Student: The target is Prevent-host-death family protein from Burkholderiales.

Target sequence: MQSFAVRDLRAHTGELVRNAEAGEYSVVSKHGKPLFVAVPFTDALLDAGVHVALADQMVLRGELSVAASAKMARQPYAHYLQHLSSQGYSVLDDAADAVEADLKTLEDLRGDTV

Starting binder: MSIREALKMMSLEKLQEMFETIEKAIDEEVKKAKSKKDFLLRLLGVYREAMKKYQTPPQAEFAKKVIKDVGRDGLKAVN

Modelled complex:
Amino acid sequence: MQSFAVRDLRAHTGELVRNAEAGEYSVVSKHGKPLFVAVPFTDALLDAGVHVALADQMVLRGELSVAASAKMARQPYAHYLQHLSSQGYSVLDDAADAVEADLKTLEDLRGDTV
Amino acid sequence: MSIREALKMMSLEKLQEMFETIEKAIDEEVKKAKSKKDFLLRLLGVYREAMKKYQTPPQAEFAKKVIKDVGRDGLKAVN
């Protein structure tokens, strides 16, 4: 595991990538205090169960769709969706509400494509 | 009906089968789409066919969820 100061992070971008490709953690610190950890996406580290927790954060933050997060969690879509439901995450409710917005977007596009 | 209620009323096997059927249909439309606008019109077709096929409230609710979810990814994949 390597440690970098946040002020020097731009100079170490290549090293962060190489560390992740090698399965190594990188700790980024500010004023000597650990700020965050770059966690590699290797099979060995994903087998520790981190990928489910990461997948949940990605969908909660809106960074990935539920379908994409299921792939990250290495779970079938139906299983992952049940997992999200069992955790009580409101993101499932938001998706239901968004269906009408998508239909309105499609209607606008029909009008444009006369 | 909520998506949580719909999930309780169908087996994981049925839910996964529906997901795979819908995902495959959307993936085919992504390959054919000439633009994002064309894709959205194609996605409306997928939606209409799904509502004909999946007529019970739990099936319809799950299908809408899948189409929204996978359709959003498909839109990003189209140039």

Tutor: Every structure and binding effect here is computed, and none is measured.

Student: What do Lys68Arg and Asp69His do in the binder's fourth helix?

Tutor: Predicted binding is weaker, so the starting design remains the incumbent. Arg68 reaches the target's Val99 and forms a salt bridge with its Asp102, while His69 keeps the aspartate's contacts with target Val66 and Tyr77. These contacts don't explain the decline.

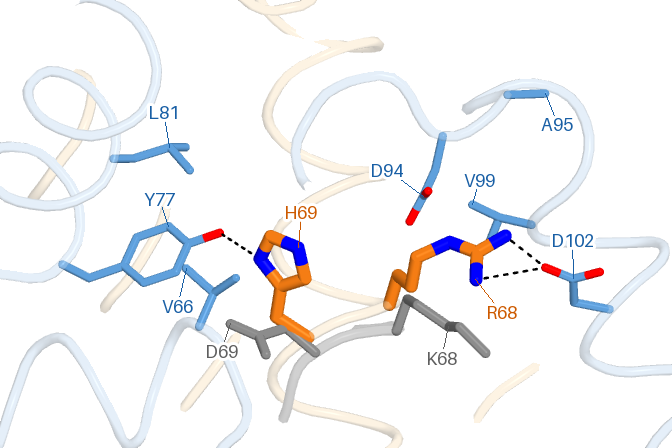
Asp69His and Lys68Arg near target Val66, Tyr77 and Asp102, with old side chains gray, new ones orange and target residues blue. Each close-up shows one of several predicted models, with close polar atoms joined by dashes; the text follows the consensus of the predictions, so the two can differ.

Student: Suppose Lys68Arg comes with Leu12Glu, in helix 2, instead.

Tutor: The modelled interaction gets stronger, making this the incumbent. Lys68 only grazed the target's Ala95, whereas Arg68 pairs with its Glu100. Glu12 gives up leucine's contact with target Ala78 but hydrogen-bonds to His79. Both add polar partners, so either could be responsible.

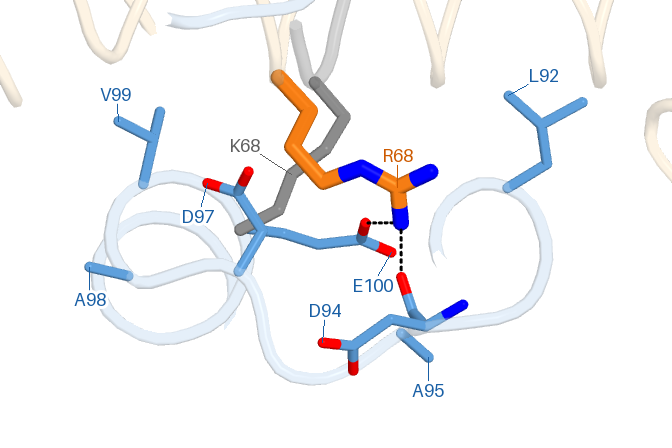
Lys68Arg beside target Ala95, Val99 and Glu100.

Student: What about Tyr47Phe in helix 3 with Gly71Ala in helix 4?

Tutor: Predicted affinity is essentially unchanged, and the incumbent stays. Phe47 rests on the target's Leu103 as tyrosine did, suggesting the hydroxyl is dispensable. Position 71 loses only a marginal contact with target Val99.

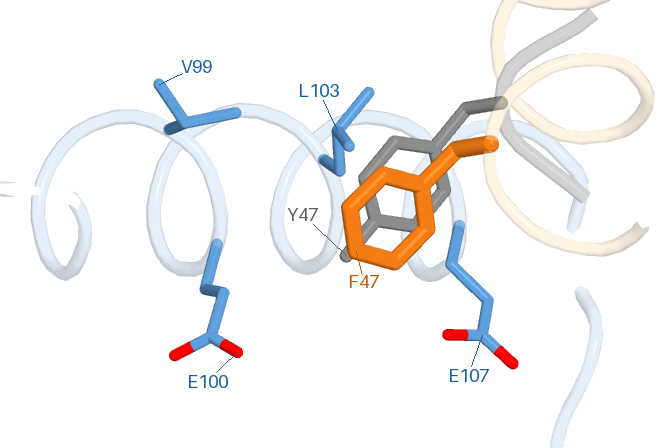
Tyr47Phe beside target Leu103 and Glu107.

Student: And Tyr47Ile with Asp69Trp?

Tutor: That design is inferior by the score. Ile47 still meets the target's Leu103, but Trp69 leaves target Val66 and the Tyr77 hydrogen bond for Leu81 and Leu92. Binder Leu44, Phe62 and Lys65 each lose a contact, so the bulky ring may be crowding the interface.

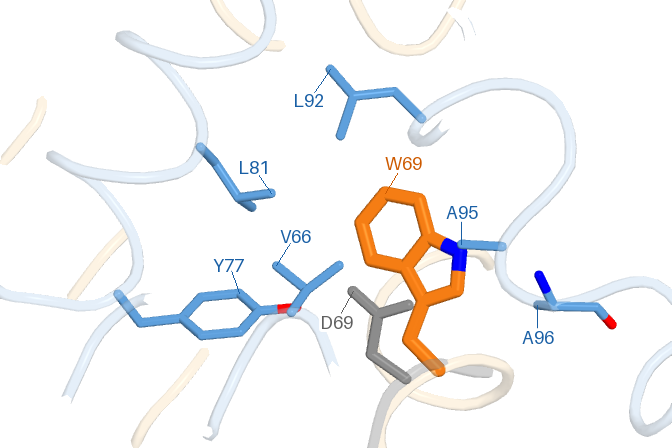
Asp69Trp among target Val66, Tyr77, Leu81 and Leu92.

Student: How do Glu12Arg and Lys65Ala, in helices 2 and 4, fare?

Tutor: They score about level with the incumbent, which stays. Arg12 hydrogen-bonds to the target's Gln82 instead of His79, and position 65 shifts from target Leu81 to Leu92. Binder Arg68 gains a salt bridge while Arg4 loses one, so gains and losses may cancel.

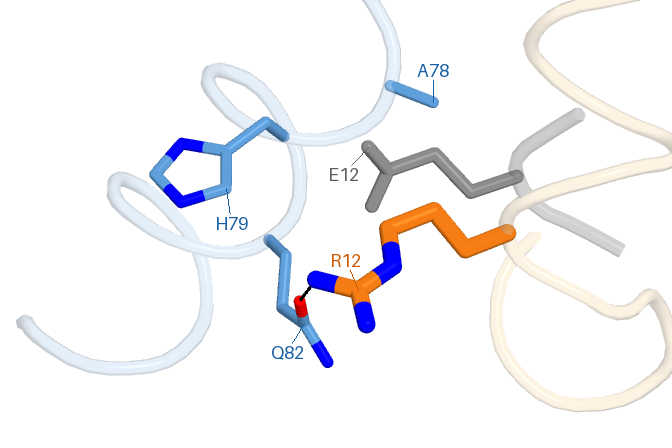
Glu12Arg near target Ala78, His79 and Gln82.

Student: What happens with Gln16Tyr in helix 2 and Arg48Ala in helix 3?

Tutor: Predicted affinity falls sharply, and the binder can no longer be placed reliably. Gln16 lay against the target's Pro76 and hydrogen-bonded to the backbone of Tyr77 and Ala78, whereas Arg48 had no consistent partner. Losing the glutamine is the likelier cause, though that is an inference.

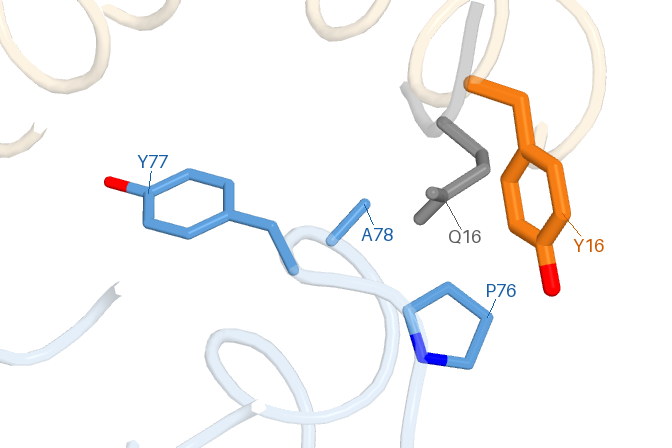
Gln16Tyr beside target Pro76, Tyr77 and Ala78.

Student: Take Phe19Ala, in helix 2, with Tyr47Lys.

Tutor: The pair is predicted to impair binding. Ala19 hardly reaches the target's Tyr77, where phenylalanine packed. Lys47 trades target Leu103 for a salt bridge with Glu107, and binder Leu40 and Leu44 lose contacts too. One ion pair apparently cannot replace that much hydrophobic packing.

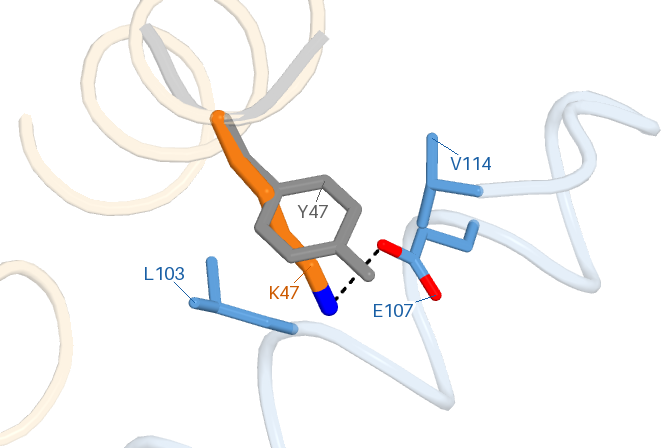
Tyr47Lys near target Leu103 and Glu107.

Student: What of Gln16Asn with Arg72His, in helix 4?

Tutor: The modelled interaction gets weaker. His72 touches the target's Val99 as arginine did. Asn16 keeps the backbone hydrogen bond to target Ala78 but loses Tyr77 and Pro76, which suggests that glutamine's extra carbon provides necessary reach.

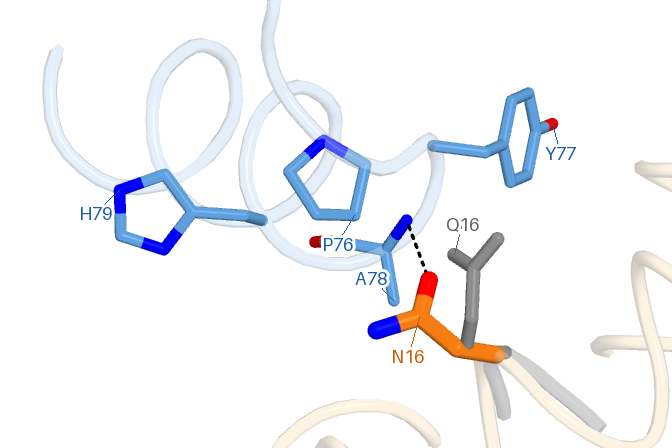
Gln16Asn beside target Pro76, Tyr77 and Ala78.

Student: How about Glu12Tyr and Arg48Glu?

Tutor: Predicted binding is weaker. Glu48 gains a salt bridge with the target's Arg110, but Tyr12, lying on target Ala78 and His79, loses the His79 hydrogen bond and the Gln82 contact. Binder Gln16 also slips off target Pro76, perhaps displaced by the ring.

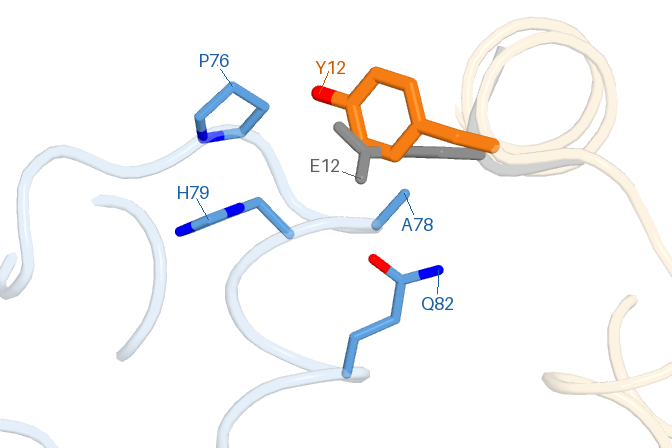
Glu12Tyr near target Ala78, His79 and Gln82.

Student: And Arg48Glu with Lys65Phe?

Tutor: Predicted affinity rises, and this becomes the incumbent. Glu48 again pairs with the target's Arg110. Lys65 touched only target Leu81, while Phe65 nestles among Val66, Leu81, Leu92 and Ala95. That nonpolar pocket should suit a ring better than a charge, although neither change appears alone.

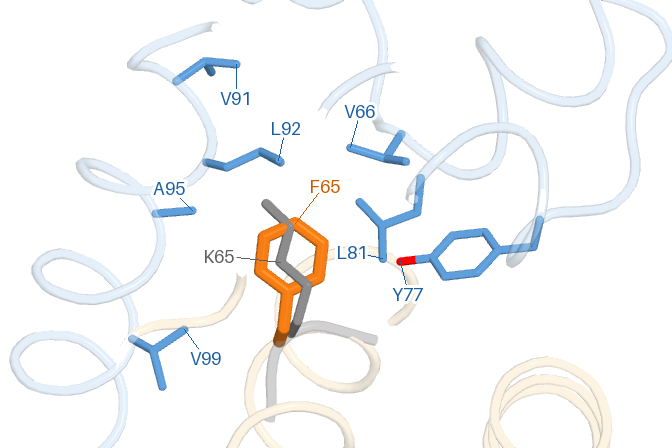
Lys65Phe among target Val66, Leu81, Leu92 and Ala95.

Student: What follows from Leu7Ile, in helix 1, and Arg72Trp?

Tutor: This design is superior by the score and takes over as incumbent. Ile7 meets the target's Leu81 just as leucine did, and Trp72 has no stable partner where arginine touched target Ser65. Binder Lys64 gains a salt bridge with target Glu100, but the changed residues' own contacts don't explain the gain.

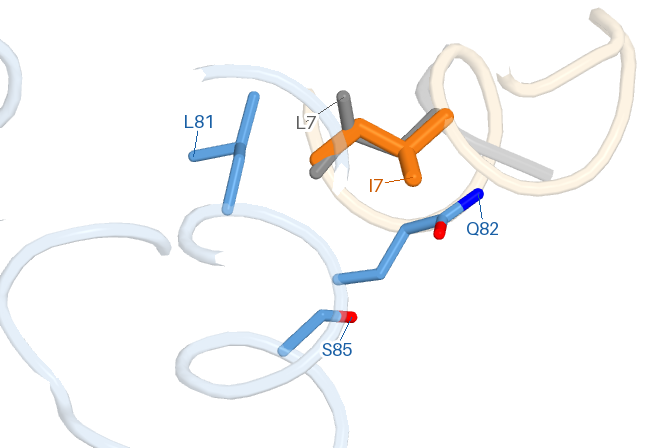
Leu7Ile near target Leu81, Gln82 and Ser85.

Student: Consider Leu41Val and Glu48Met, both in helix 3.

Tutor: The modelled interaction weakens. Leu41 packed against the target's Leu109 and Arg110, which the shorter valine fails to hold. Uncharged Met48 only brushes Arg110, forfeiting the salt bridge. Either loss could loosen this helix.

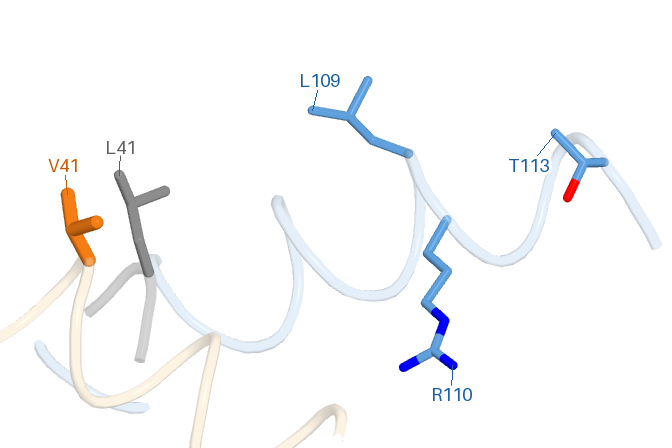
Leu41Val near target Leu109 and Arg110.

Student: What do Phe19Lys and Tyr47Trp give?

Tutor: They are predicted to impair binding. Trp47 keeps tyrosine's contacts with the target's Leu103 and Leu106. Lys19 retains target Tyr77 but loses Ala67, and a flexible, charged chain probably covers that surface less well than a ring.

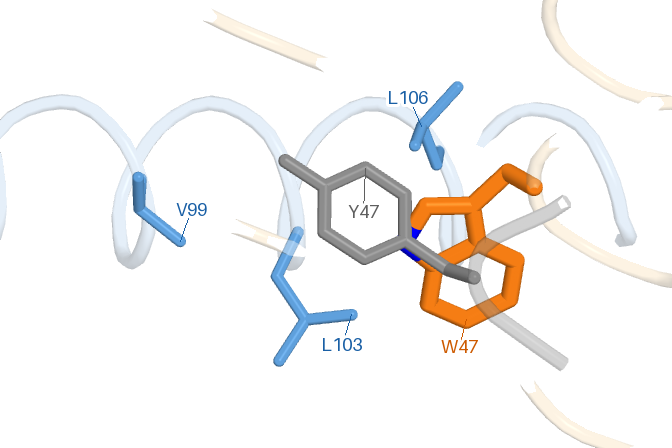
Tyr47Trp beside target Leu103 and Leu106.

Student: And Leu40Glu with Leu43Gln, in helix 3?

Tutor: Predicted binding is stronger, so both join the incumbent. Glu40 lies against the target's Leu106 and Leu109 as leucine did, presumably through its methylene groups. Gln43 skims Leu106, where leucine made no lasting contact. Such similar contacts leave the improvement unexplained.

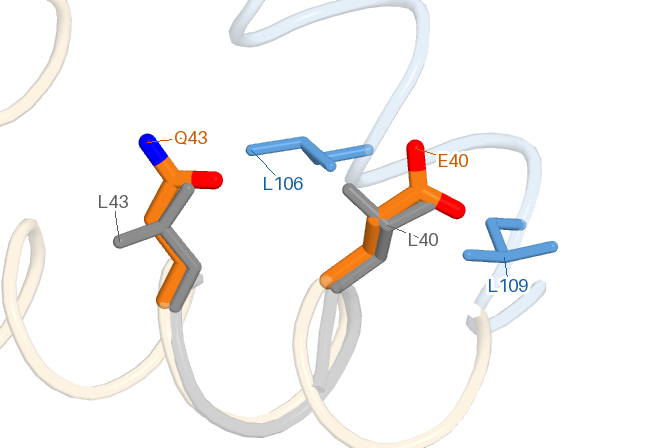
Leu40Glu and Leu43Gln beside target Leu106 and Leu109.

Student: What about Leu44Asn in helix 3 and Phe65Ile in helix 4?

Tutor: The modelled interaction gets much weaker. Leu44 spanned the target's Leu106, Glu107 and Arg110, but polar Asn44 scarcely reaches Leu106. Ile65 keeps only target Ala96, abandoning Val66, Leu81 and Leu92. Two hydrophobic anchors shrink together, which probably accounts for the size of the drop.

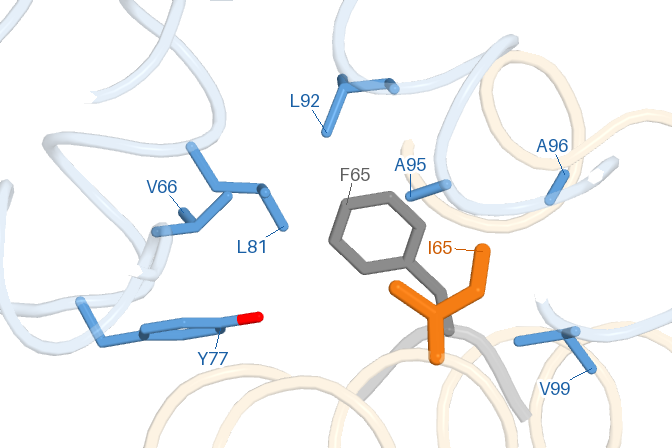
Phe65Ile among target Val66, Leu81, Leu92 and Ala96.

Student: How does Ser2Arg, in the N-terminal loop, do with Gln43Tyr?

Tutor: That design is far inferior by the score. Position 2 stays at the fringe of the target's Asp93. Tyr43 packs against target Leu106, but binder Tyr47 loses that residue, and Lys37 and Glu40 lose target Leu109. The ring may wedge helix 3 away.

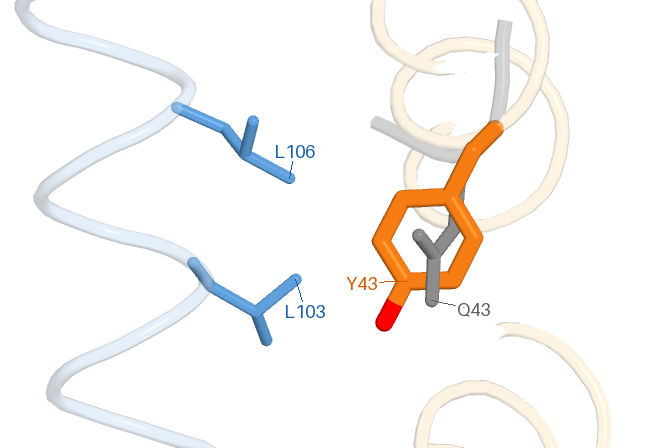
Gln43Tyr near target Leu103 and Leu106.

Student: Suppose we take Ser2Thr and Ile7Glu.

Tutor: Predicted affinity falls. Thr2, like serine, only grazes the target's Asp93. Glu7 keeps target Leu81 and Gln82 and adds hydrogen bonds to Ser85 and the Gln82 backbone, yet binder Ile3 loses target Leu92 and Ala96. Burying a charge beside Leu81 may cost more than those bonds repay.

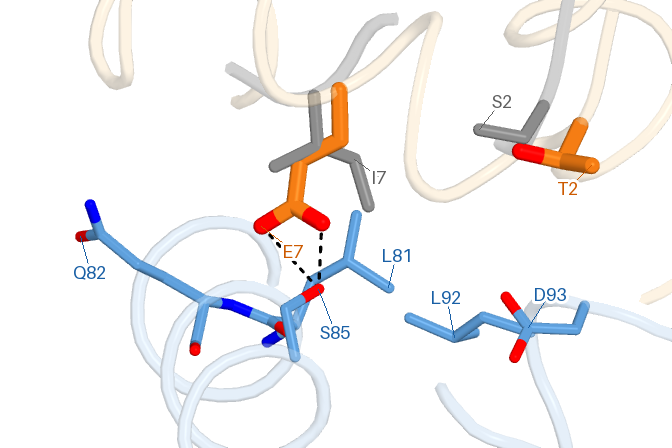
Ile7Glu and Ser2Thr near target Leu81, Gln82, Ser85 and Asp93.

Student: And Leu41Lys in helix 3 with Asp73Asn in helix 4?

Tutor: Predicted binding is weaker, and the incumbent stands. Asn73 preserves the hydrogen bond to the target's Ser65. Lys41 loses leucine's hold on target Leu109 and Arg110, as valine did, so this site seems to need both reach and nonpolar character.

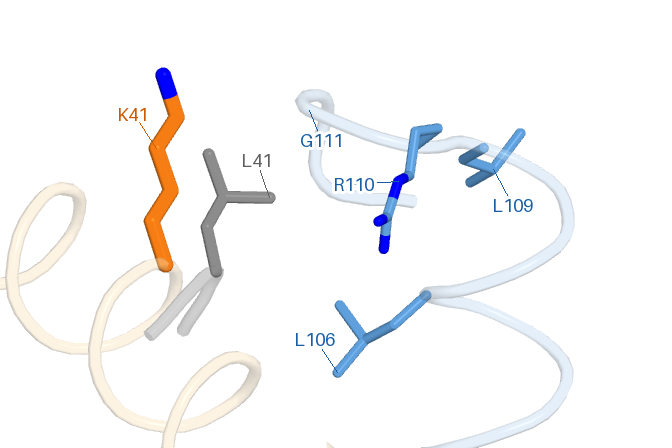
Leu41Lys near target Leu109 and Arg110.

Student: Which design is best overall?

Tutor: The one carrying Leu7Ile, Leu12Glu, Leu40Glu, Leu43Gln, Arg48Glu, Lys65Phe, Lys68Arg and Arg72Trp. Its predicted binding is far stronger than the starting design's, and its interface is modelled with confidence.

Final binder: MSIREAIKMMSEEKLQEMFETIEKAIDEEVKKAKSKKDFELRQLGVYEEAMKKYQTPPQAEFAKFVIRDVGWDGLKAVN

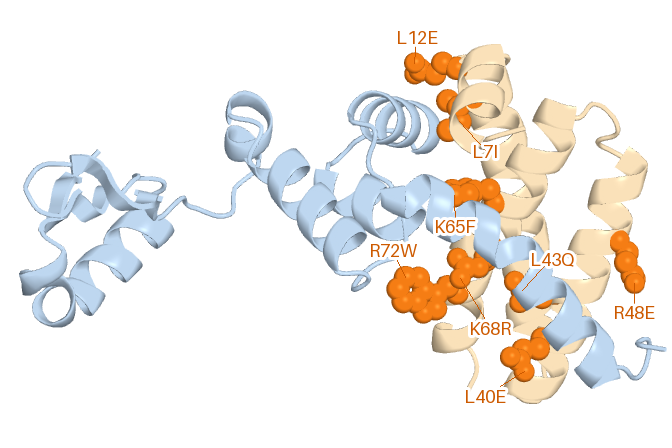
The final complex, with the target pale blue, the binder pale orange and side chains that differ from the start as orange spheres.

Student: So what does this target want from a binder?

Tutor: Since changes come in pairs, single positions are judged by inference. The predictions favor covering two hydrophobic areas. Around the target's Val66, Tyr77, Leu81 and Leu92, the binder uses aromatic Phe19, Phe62 and Phe65, with aliphatic Ile3, Ile7 and Val66. Along the target's Leu103, Leu106 and Leu109, it uses leucines at 41 and 44 and tyrosine, or apparently phenylalanine, at 47.

Among polar binder residues, the predictions favor Gln16, long enough to reach the backbone of target Tyr77 and Ala78, and the small Asp69 beside target Val66. Complementary charges complete the interface: binder Arg4, Glu48, Lys64 and Arg68 pair with target Asp93, Arg110, Glu100 and Asp102, respectively.

They disfavor shrinking the hydrophobic anchors, putting charges at binder positions 7, 19, 41 or 47, and adding rings at 12, 16, 43 or 69. An extra hydrogen bond or salt bridge tends not to pay in these models when nearby packing is lost.